The target is a STAS domain-containing protein from Pseudomonadota.

Target sequence: MSQDAPRSWRPTTQLTFETAGEMRDAARRAVAEGARRIDLSEVPQADSAGLALLLDVCREAKRQKQSIDIVGLPDGLTSLADLYGVSDLLPLADSASA

Starting nanobody, numbered sequentially along the chain: QVQLVESGGGSVQAGGSLRLSCAASGNNARILQMGWFRQGPGKEREGVASISIRGGSTYYTDSVKGRFTISQDNAKNTIYLQMNSLKPEDTAMYFCAGLFLTPDDDGSKSLRWYWGRGTQVTVSS

Here is the predicted structure of the unmutated complex.
């Protein structure tokens, strides 16, 4: 396929219940094609369904022994992950300055 | 383990109604959100309606607003989808899906999607 296969999957639509089915498929396809980063900085809205989607993708990548990181996590998802006690399951990349 | 069991699918003429049910079971799981997806012939699976169990907030895709109503019975861990004024375009396999917080073996928590096996809805003109 393209020599420039993406290293990042960078969605621009919401990560919510209504989009979770097709977004899950898109994320899994991107990871299978070589993406190692999920960049959420352009996602306008996310809810608990979006959080579960991210966790599902990360679990699949780990099962396949692939390293994935997440950047640009929306504050709403950070809060939900803390509320549900699943923050440690998100492979967040260290921001540009620790 | 979580199980989702759908019922209520079937065939109906356009303009008719059906009510889908989805019962959730799983003794050590907390239900956060449940809803319905559908997949029509040759189409991608799309979200139809959902409800946030704790807050009761609902979502509907535009094509079903005003015709479909999602509701819950928390005592039975069950959601319903009342589908009125059905159109041939509503023909699809309807899947119940749920978002659950479950304990792992080591006492930590997992946030997981679970899916039912689907129930067929067929609307004839």

All structures and binding outcomes here are computational predictions, and none has been measured.

The first candidate swaps tyrosine 59 to aspartate in CDR2, and leucine 101 to aspartate and leucine 111 to isoleucine in CDR3. It ranks worse than the starting design, which remains the incumbent. Originally Tyr59 rests against the target's Glu18, Leu101 against its Tyr84, and Leu111 against its Leu51, Ala52, Leu55 and Tyr84. The variant has no reliable pose, but carboxylates beside a glutamate and an aromatic ring are plausible liabilities.

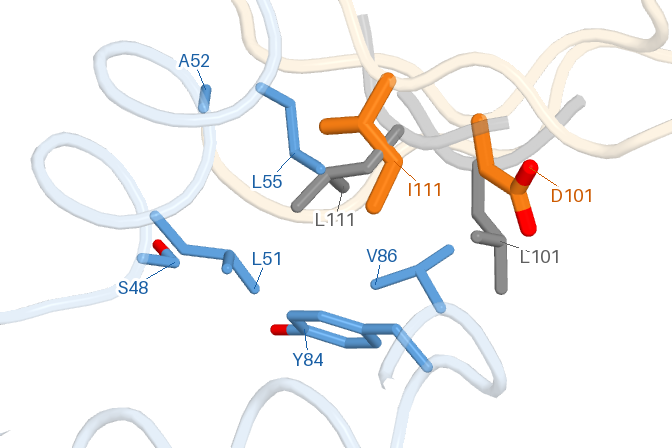
Leucine 111 to isoleucine and leucine 101 to aspartate near the target's Leu51, Leu55 and Tyr84, with old side chains gray, new ones orange and target residues blue. Here and below, any dashes link polar atoms that lie close in one sampled model; the text goes by what most predictions agree on, which may be fewer bonds.

Next come tyrosine 59 to glutamine, leucine 99 to arginine and leucine 111 to phenylalanine. The calculation strongly disfavors them. Leu99 in CDR3 normally lies against the target's Ser48 and Ala52, which offer an arginine no countercharge. That could be the problem, though with no dependable pose, the loss of Tyr59 or the extra bulk at 111 could matter too.

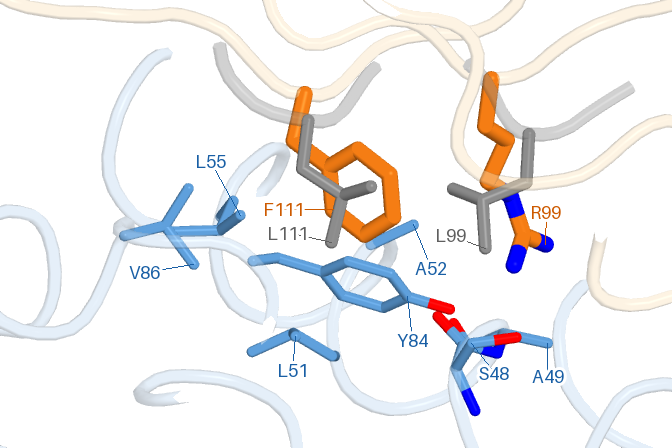
Leucine 111 to phenylalanine and leucine 99 to arginine, with the target's Ser48, Ala52, Leu55 and Tyr84.

Leucine 32 to tyrosine in CDR1 is combined with leucine 101 to isoleucine and leucine 111 to tyrosine. Predicted affinity decreases. All of these leucines touch the target's Tyr84 in the incumbent, so the added rings may crowd a shared spot. The placement is too uncertain to confirm that.

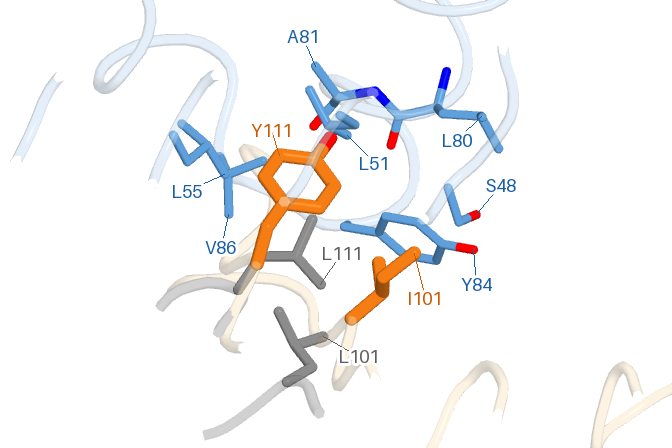
Leucine 111 to tyrosine and leucine 101 to isoleucine, overlaid on the earlier pose near the target's Leu51, Leu55 and Tyr84.

Another candidate takes leucine 32 to tyrosine, glycine 35 to threonine and serine 50 to arginine. It is far inferior by the score. In the incumbent, Gly35 in CDR1 grazes the target's Phe17 and Ser50 in CDR2 sits against it. No convincing complex emerges, perhaps because those small residues leave room for the ring that larger ones take away.

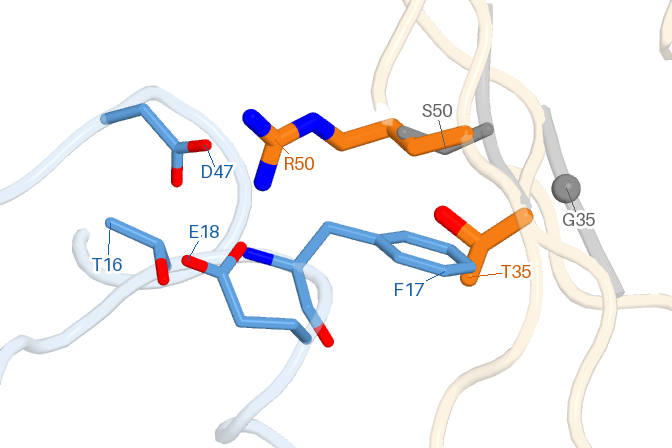
Serine 50 to arginine and glycine 35 to threonine, overlaid on the earlier pose near the target's Phe17 and Glu18.

Within CDR3, lysine 109 goes to arginine and tryptophan 113 to phenylalanine. The pair ranks better and becomes the incumbent. Arg109, like the lysine, only brushes the target around Tyr84. Phe113 keeps tryptophan's contacts with the target's Phe17, Ala20 and Ala49 but gives up Ala52. The binder's Leu99 trades Ala52 for Ala49, and Leu111 loses Leu55 and its backbone hydrogen bond to the target's Arg59. A smaller ring may let the loop settle more comfortably, but the contacts show no obvious gain, and neither swap can take the credit alone.

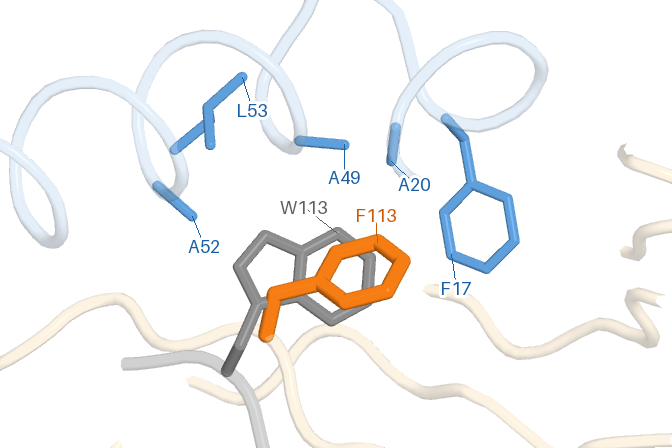
Tryptophan 113 to phenylalanine, with the target's Phe17, Ala20, Ala49 and Ala52.

Tyrosine 59 to lysine, on its own, leaves the ranking essentially unchanged, and the incumbent stays. The lysine still lies against the target's Glu18 and adds a salt bridge to it. Exposed ion pairs often barely repay the cost of shedding water, so this one may simply offset the loss of the ring.

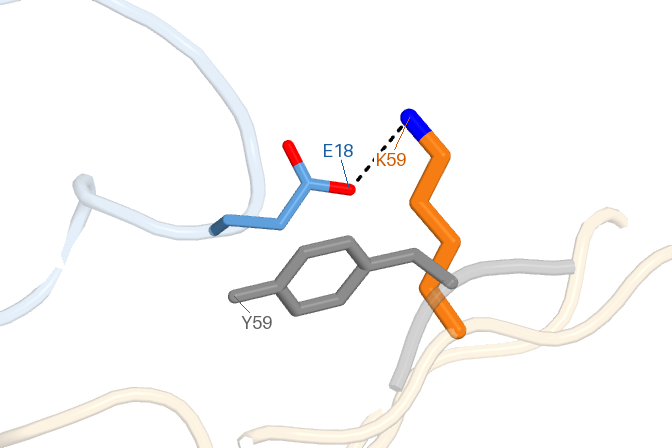
Tyrosine 59 to lysine beside the target's Glu18.

With arginine 109 to tyrosine and arginine 112 to lysine, the design is disfavored by the calculation. Tyr109 makes firmer contact with the target's Tyr84 than the arginine did. Arg112 had been lying against the target's Arg59 despite their like charges, whereas Lys112 only skims Arg59 and Ala52. Guanidinium groups can stack, so the lost contact may have been useful, though the tyrosine could equally be responsible.

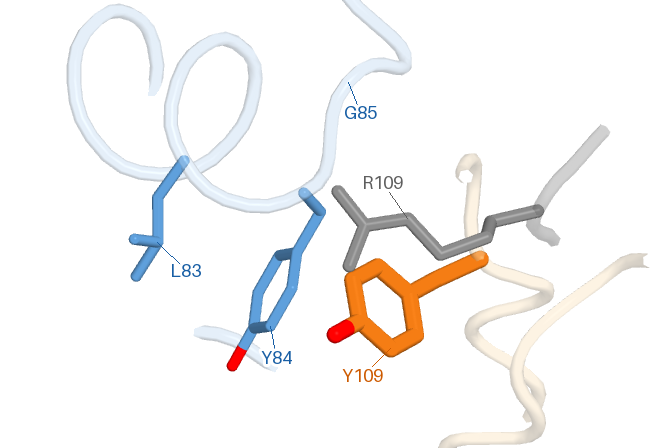
Arginine 109 to tyrosine near the target's Leu83, Tyr84 and Gly85.

Serine 57 to arginine in CDR2 makes no appreciable difference to predicted affinity and is not kept. Neither side chain holds a steady contact with the target, so the added charge appears to have nothing to work on.

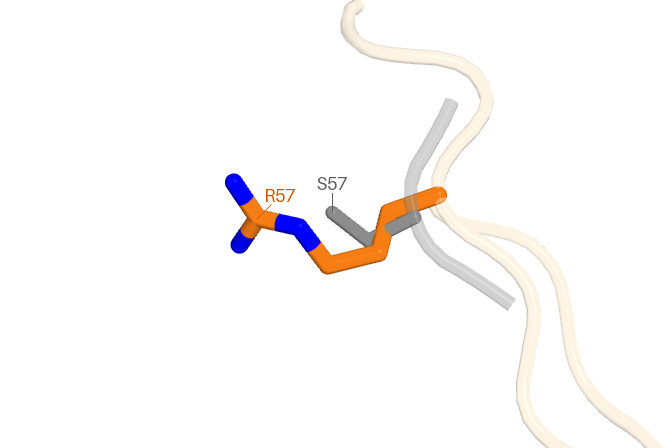
Serine 57 to arginine, with no target residue close enough to draw.

Phenylalanine 113 is then swapped to alanine, and the candidate ranks far worse. The ring had been covering the target's Phe17, Ala20 and Ala49, and without it the model finds no trustworthy pose. A methyl group is presumably too small to fill this hydrophobic site.

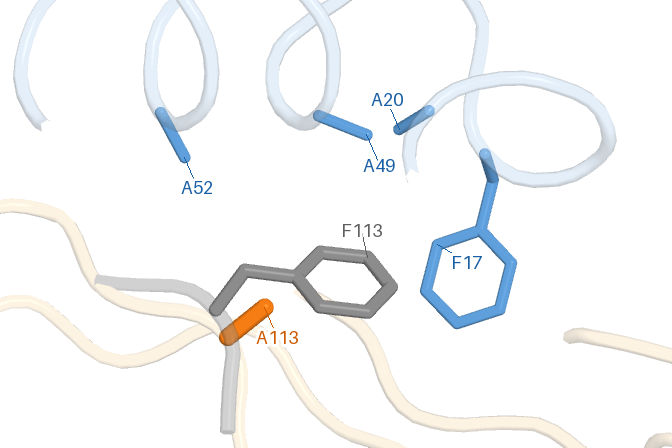
Phenylalanine 113 to alanine, with the target's Phe17, Ala20, Ala49 and Ala52.

Phenylalanine 113 to leucine is superior by the score and gives a new incumbent. Leu113 keeps the contact with the target's Phe17 and lets go of Ala20 and Ala49, so the gain does not come from touching more residues. Taken with the alanine result, this suggests that the site needs real hydrophobic bulk but accommodates a flexible, medium-sized chain more easily than a ring.

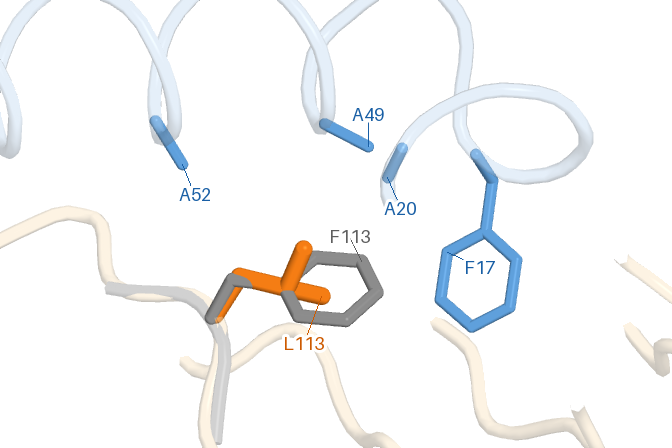
Phenylalanine 113 to leucine, with the target's Phe17, Ala20, Ala49 and Ala52.

Glutamine 33 to glutamate in CDR1 arrives with leucine 101 to isoleucine and aspartate 104 to histidine in CDR3. Predicted affinity increases, and all three are carried forward. Glu33 lies against the target's Phe17 as glutamine did, but brings a negative charge close to its Glu18 and Asp47. Ile101 retains the contact with Tyr84, and position 104 has no steady partner before or after. These contacts do not explain the gain, and no swap is isolated.

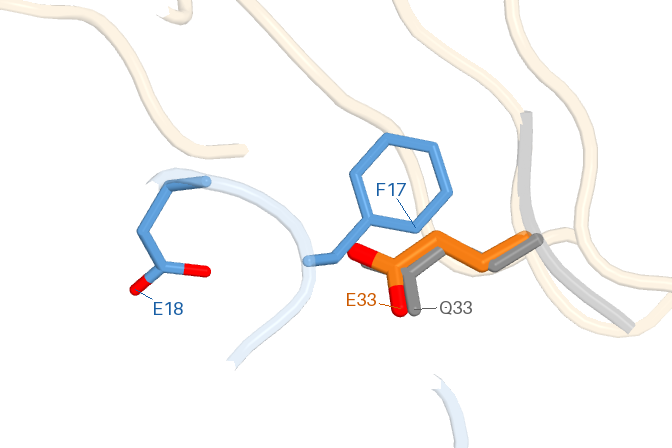
Glutamine 33 to glutamate beside the target's Phe17 and Glu18.

Swapping arginine 109 to histidine and leucine 111 to methionine gives a candidate that ranks worse. In the current incumbent, Arg109 hydrogen-bonds to the backbone of the target's Leu83, and Leu111 nestles against Leu51, Ala52 and Tyr84. Now the pose shifts. His109 meets the target's Leu55, while Met111 moves toward its Ala20, Arg24, Leu53 and Asp56, making backbone hydrogen bonds to Arg24 and Asp56. The binder's framework Phe37 loses the target's Ala20 and Gly21. The new contacts apparently fail to compensate for the old arrangement.

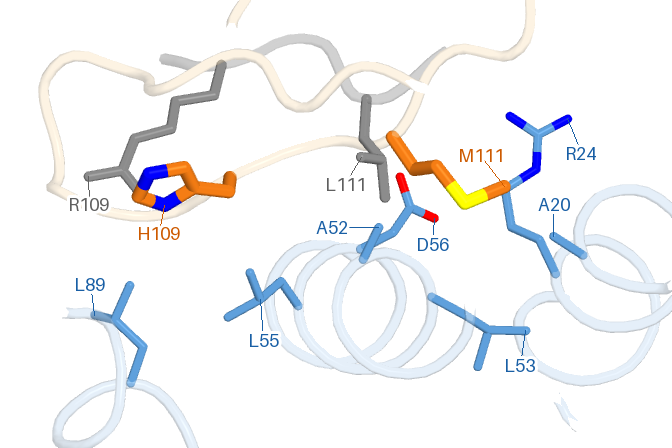
Leucine 111 to methionine and arginine 109 to histidine, with the old binder overlaid on the new pose near the target's Arg24, Leu55 and Asp56.

Glutamate 33 to tyrosine, glycine 98 to tyrosine and arginine 112 to aspartate are tried together. Predicted affinity decreases sharply. Aspartate might have complemented the target's Arg59, but no credible pose forms in which to check. The binder's Glu33 and Gly98 both border the target's Phe17, so tyrosines there may obstruct the space that ring occupies.

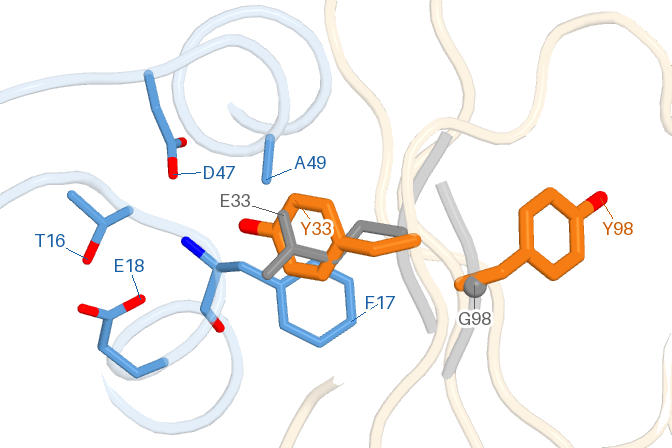
Glutamate 33 to tyrosine and glycine 98 to tyrosine, overlaid on the earlier pose near the target's Phe17, Glu18 and Asp47.

Leucine 99 to lysine, a lone swap, is heavily disfavored by the calculation. Leu99 now sits against the target's Phe17, Ser48 and Ala49, and the lysine variant cannot be placed with confidence. The likely cost is burying a charge on a largely nonpolar surface, which also fits the earlier candidate carrying arginine here.

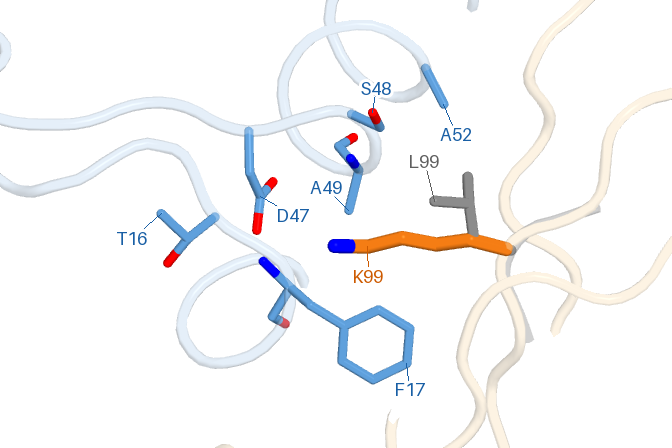
Leucine 99 to lysine, overlaid on the earlier pose near the target's Phe17, Ser48 and Ala49.

Serine 50 to lysine joins leucine 111 to isoleucine and leucine 113 to phenylalanine. The result ranks far below the incumbent. Lys50 still touches the target's Phe17, but puts a long, charged chain beside it. Ile111 keeps Tyr84 while losing Leu51 and Ala52. Phe113 regains Ala20 and Ala49, yet it has already ranked below leucine. The binder also loses Arg109's hydrogen bond to the target's Leu83 and Trp115's contact with Ala20, so the damage may be spread across the interface.

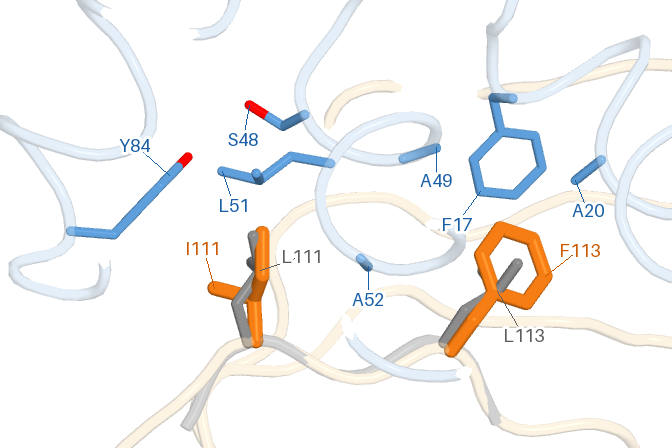
Leucine 111 to isoleucine and leucine 113 to phenylalanine, with the target's Phe17, Leu51, Ala52 and Tyr84.

Arginine 109 to methionine, paired with leucine 111 to threonine, is far inferior by the score. Again the pose shifts. Met109 gives up the hydrogen bond to the target's Leu83 and lies against its Leu55, Val86 and Leu89. Thr111 keeps Ala52 and hydrogen-bonds to Asp56, but leaves Leu51 and Tyr84, and the binder's Phe37 comes away from Ala20 and Gly21. The resemblance to the previous double swap here suggests that Arg109, Leu111 or both hold the loop in register.

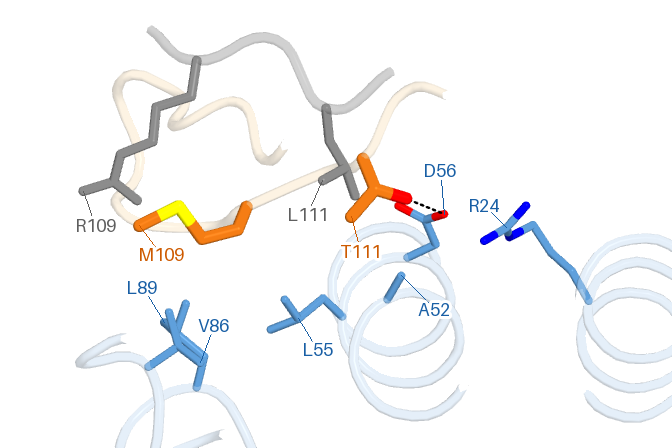
Leucine 111 to threonine and arginine 109 to methionine, with the old binder overlaid on the new pose near the target's Ala52, Leu55 and Asp56.

The best design overall is therefore the incumbent carrying Glu33, Ile101, His104, Arg109 and Leu113. It ranks far better than the start, although confidence in its predicted interface is only moderate.

Final sequence: QVQLVESGGGSVQAGGSLRLSCAASGNNARILEMGWFRQGPGKEREGVASISIRGGSTYYTDSVKGRFTISQDNAKNTIYLQMNSLKPEDTAMYFCAGLFITPHDDGSRSLRLYWGRGTQVTVSS

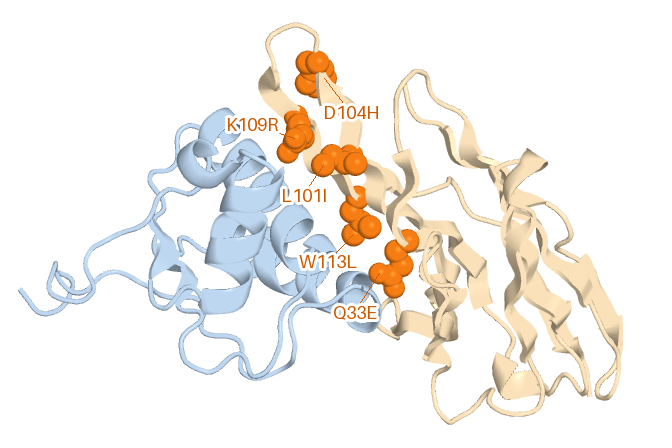
The whole final complex, with the target pale blue, the binder pale orange and the side chains that differ from the start as orange spheres.

The predictions favor a binder that covers the target's Phe17 and Tyr84 with well-fitted, mostly nonpolar side chains. Around Phe17, the clearest preferences are for leucine at binder positions 99 and 113, supported by Phe37 and Glu33, with small residues at 35, 50 and 98. Around Tyr84, the favored set is Leu32, Ile101 and Leu111, the last also reaching the target's Leu51 and Ala52. Every candidate that replaces Leu111 ranks worse, though always with other swaps present.

Arg109, bonded to the target's Leu83 backbone, and Arg112, against its Arg59, look worth keeping on similarly indirect evidence. The unchanged framework adds Trp115 and Arg45 near the target's Gly21, and a salt bridge from Glu44 to its Arg29. Positive charge at binder position 57 or 59 brings no predicted benefit. The calculations argue against lysine at 99, alanine at 113 and, more tentatively, extra bulk crowding Phe17 or swaps that pull CDR3 out of register, even when they create new hydrogen bonds.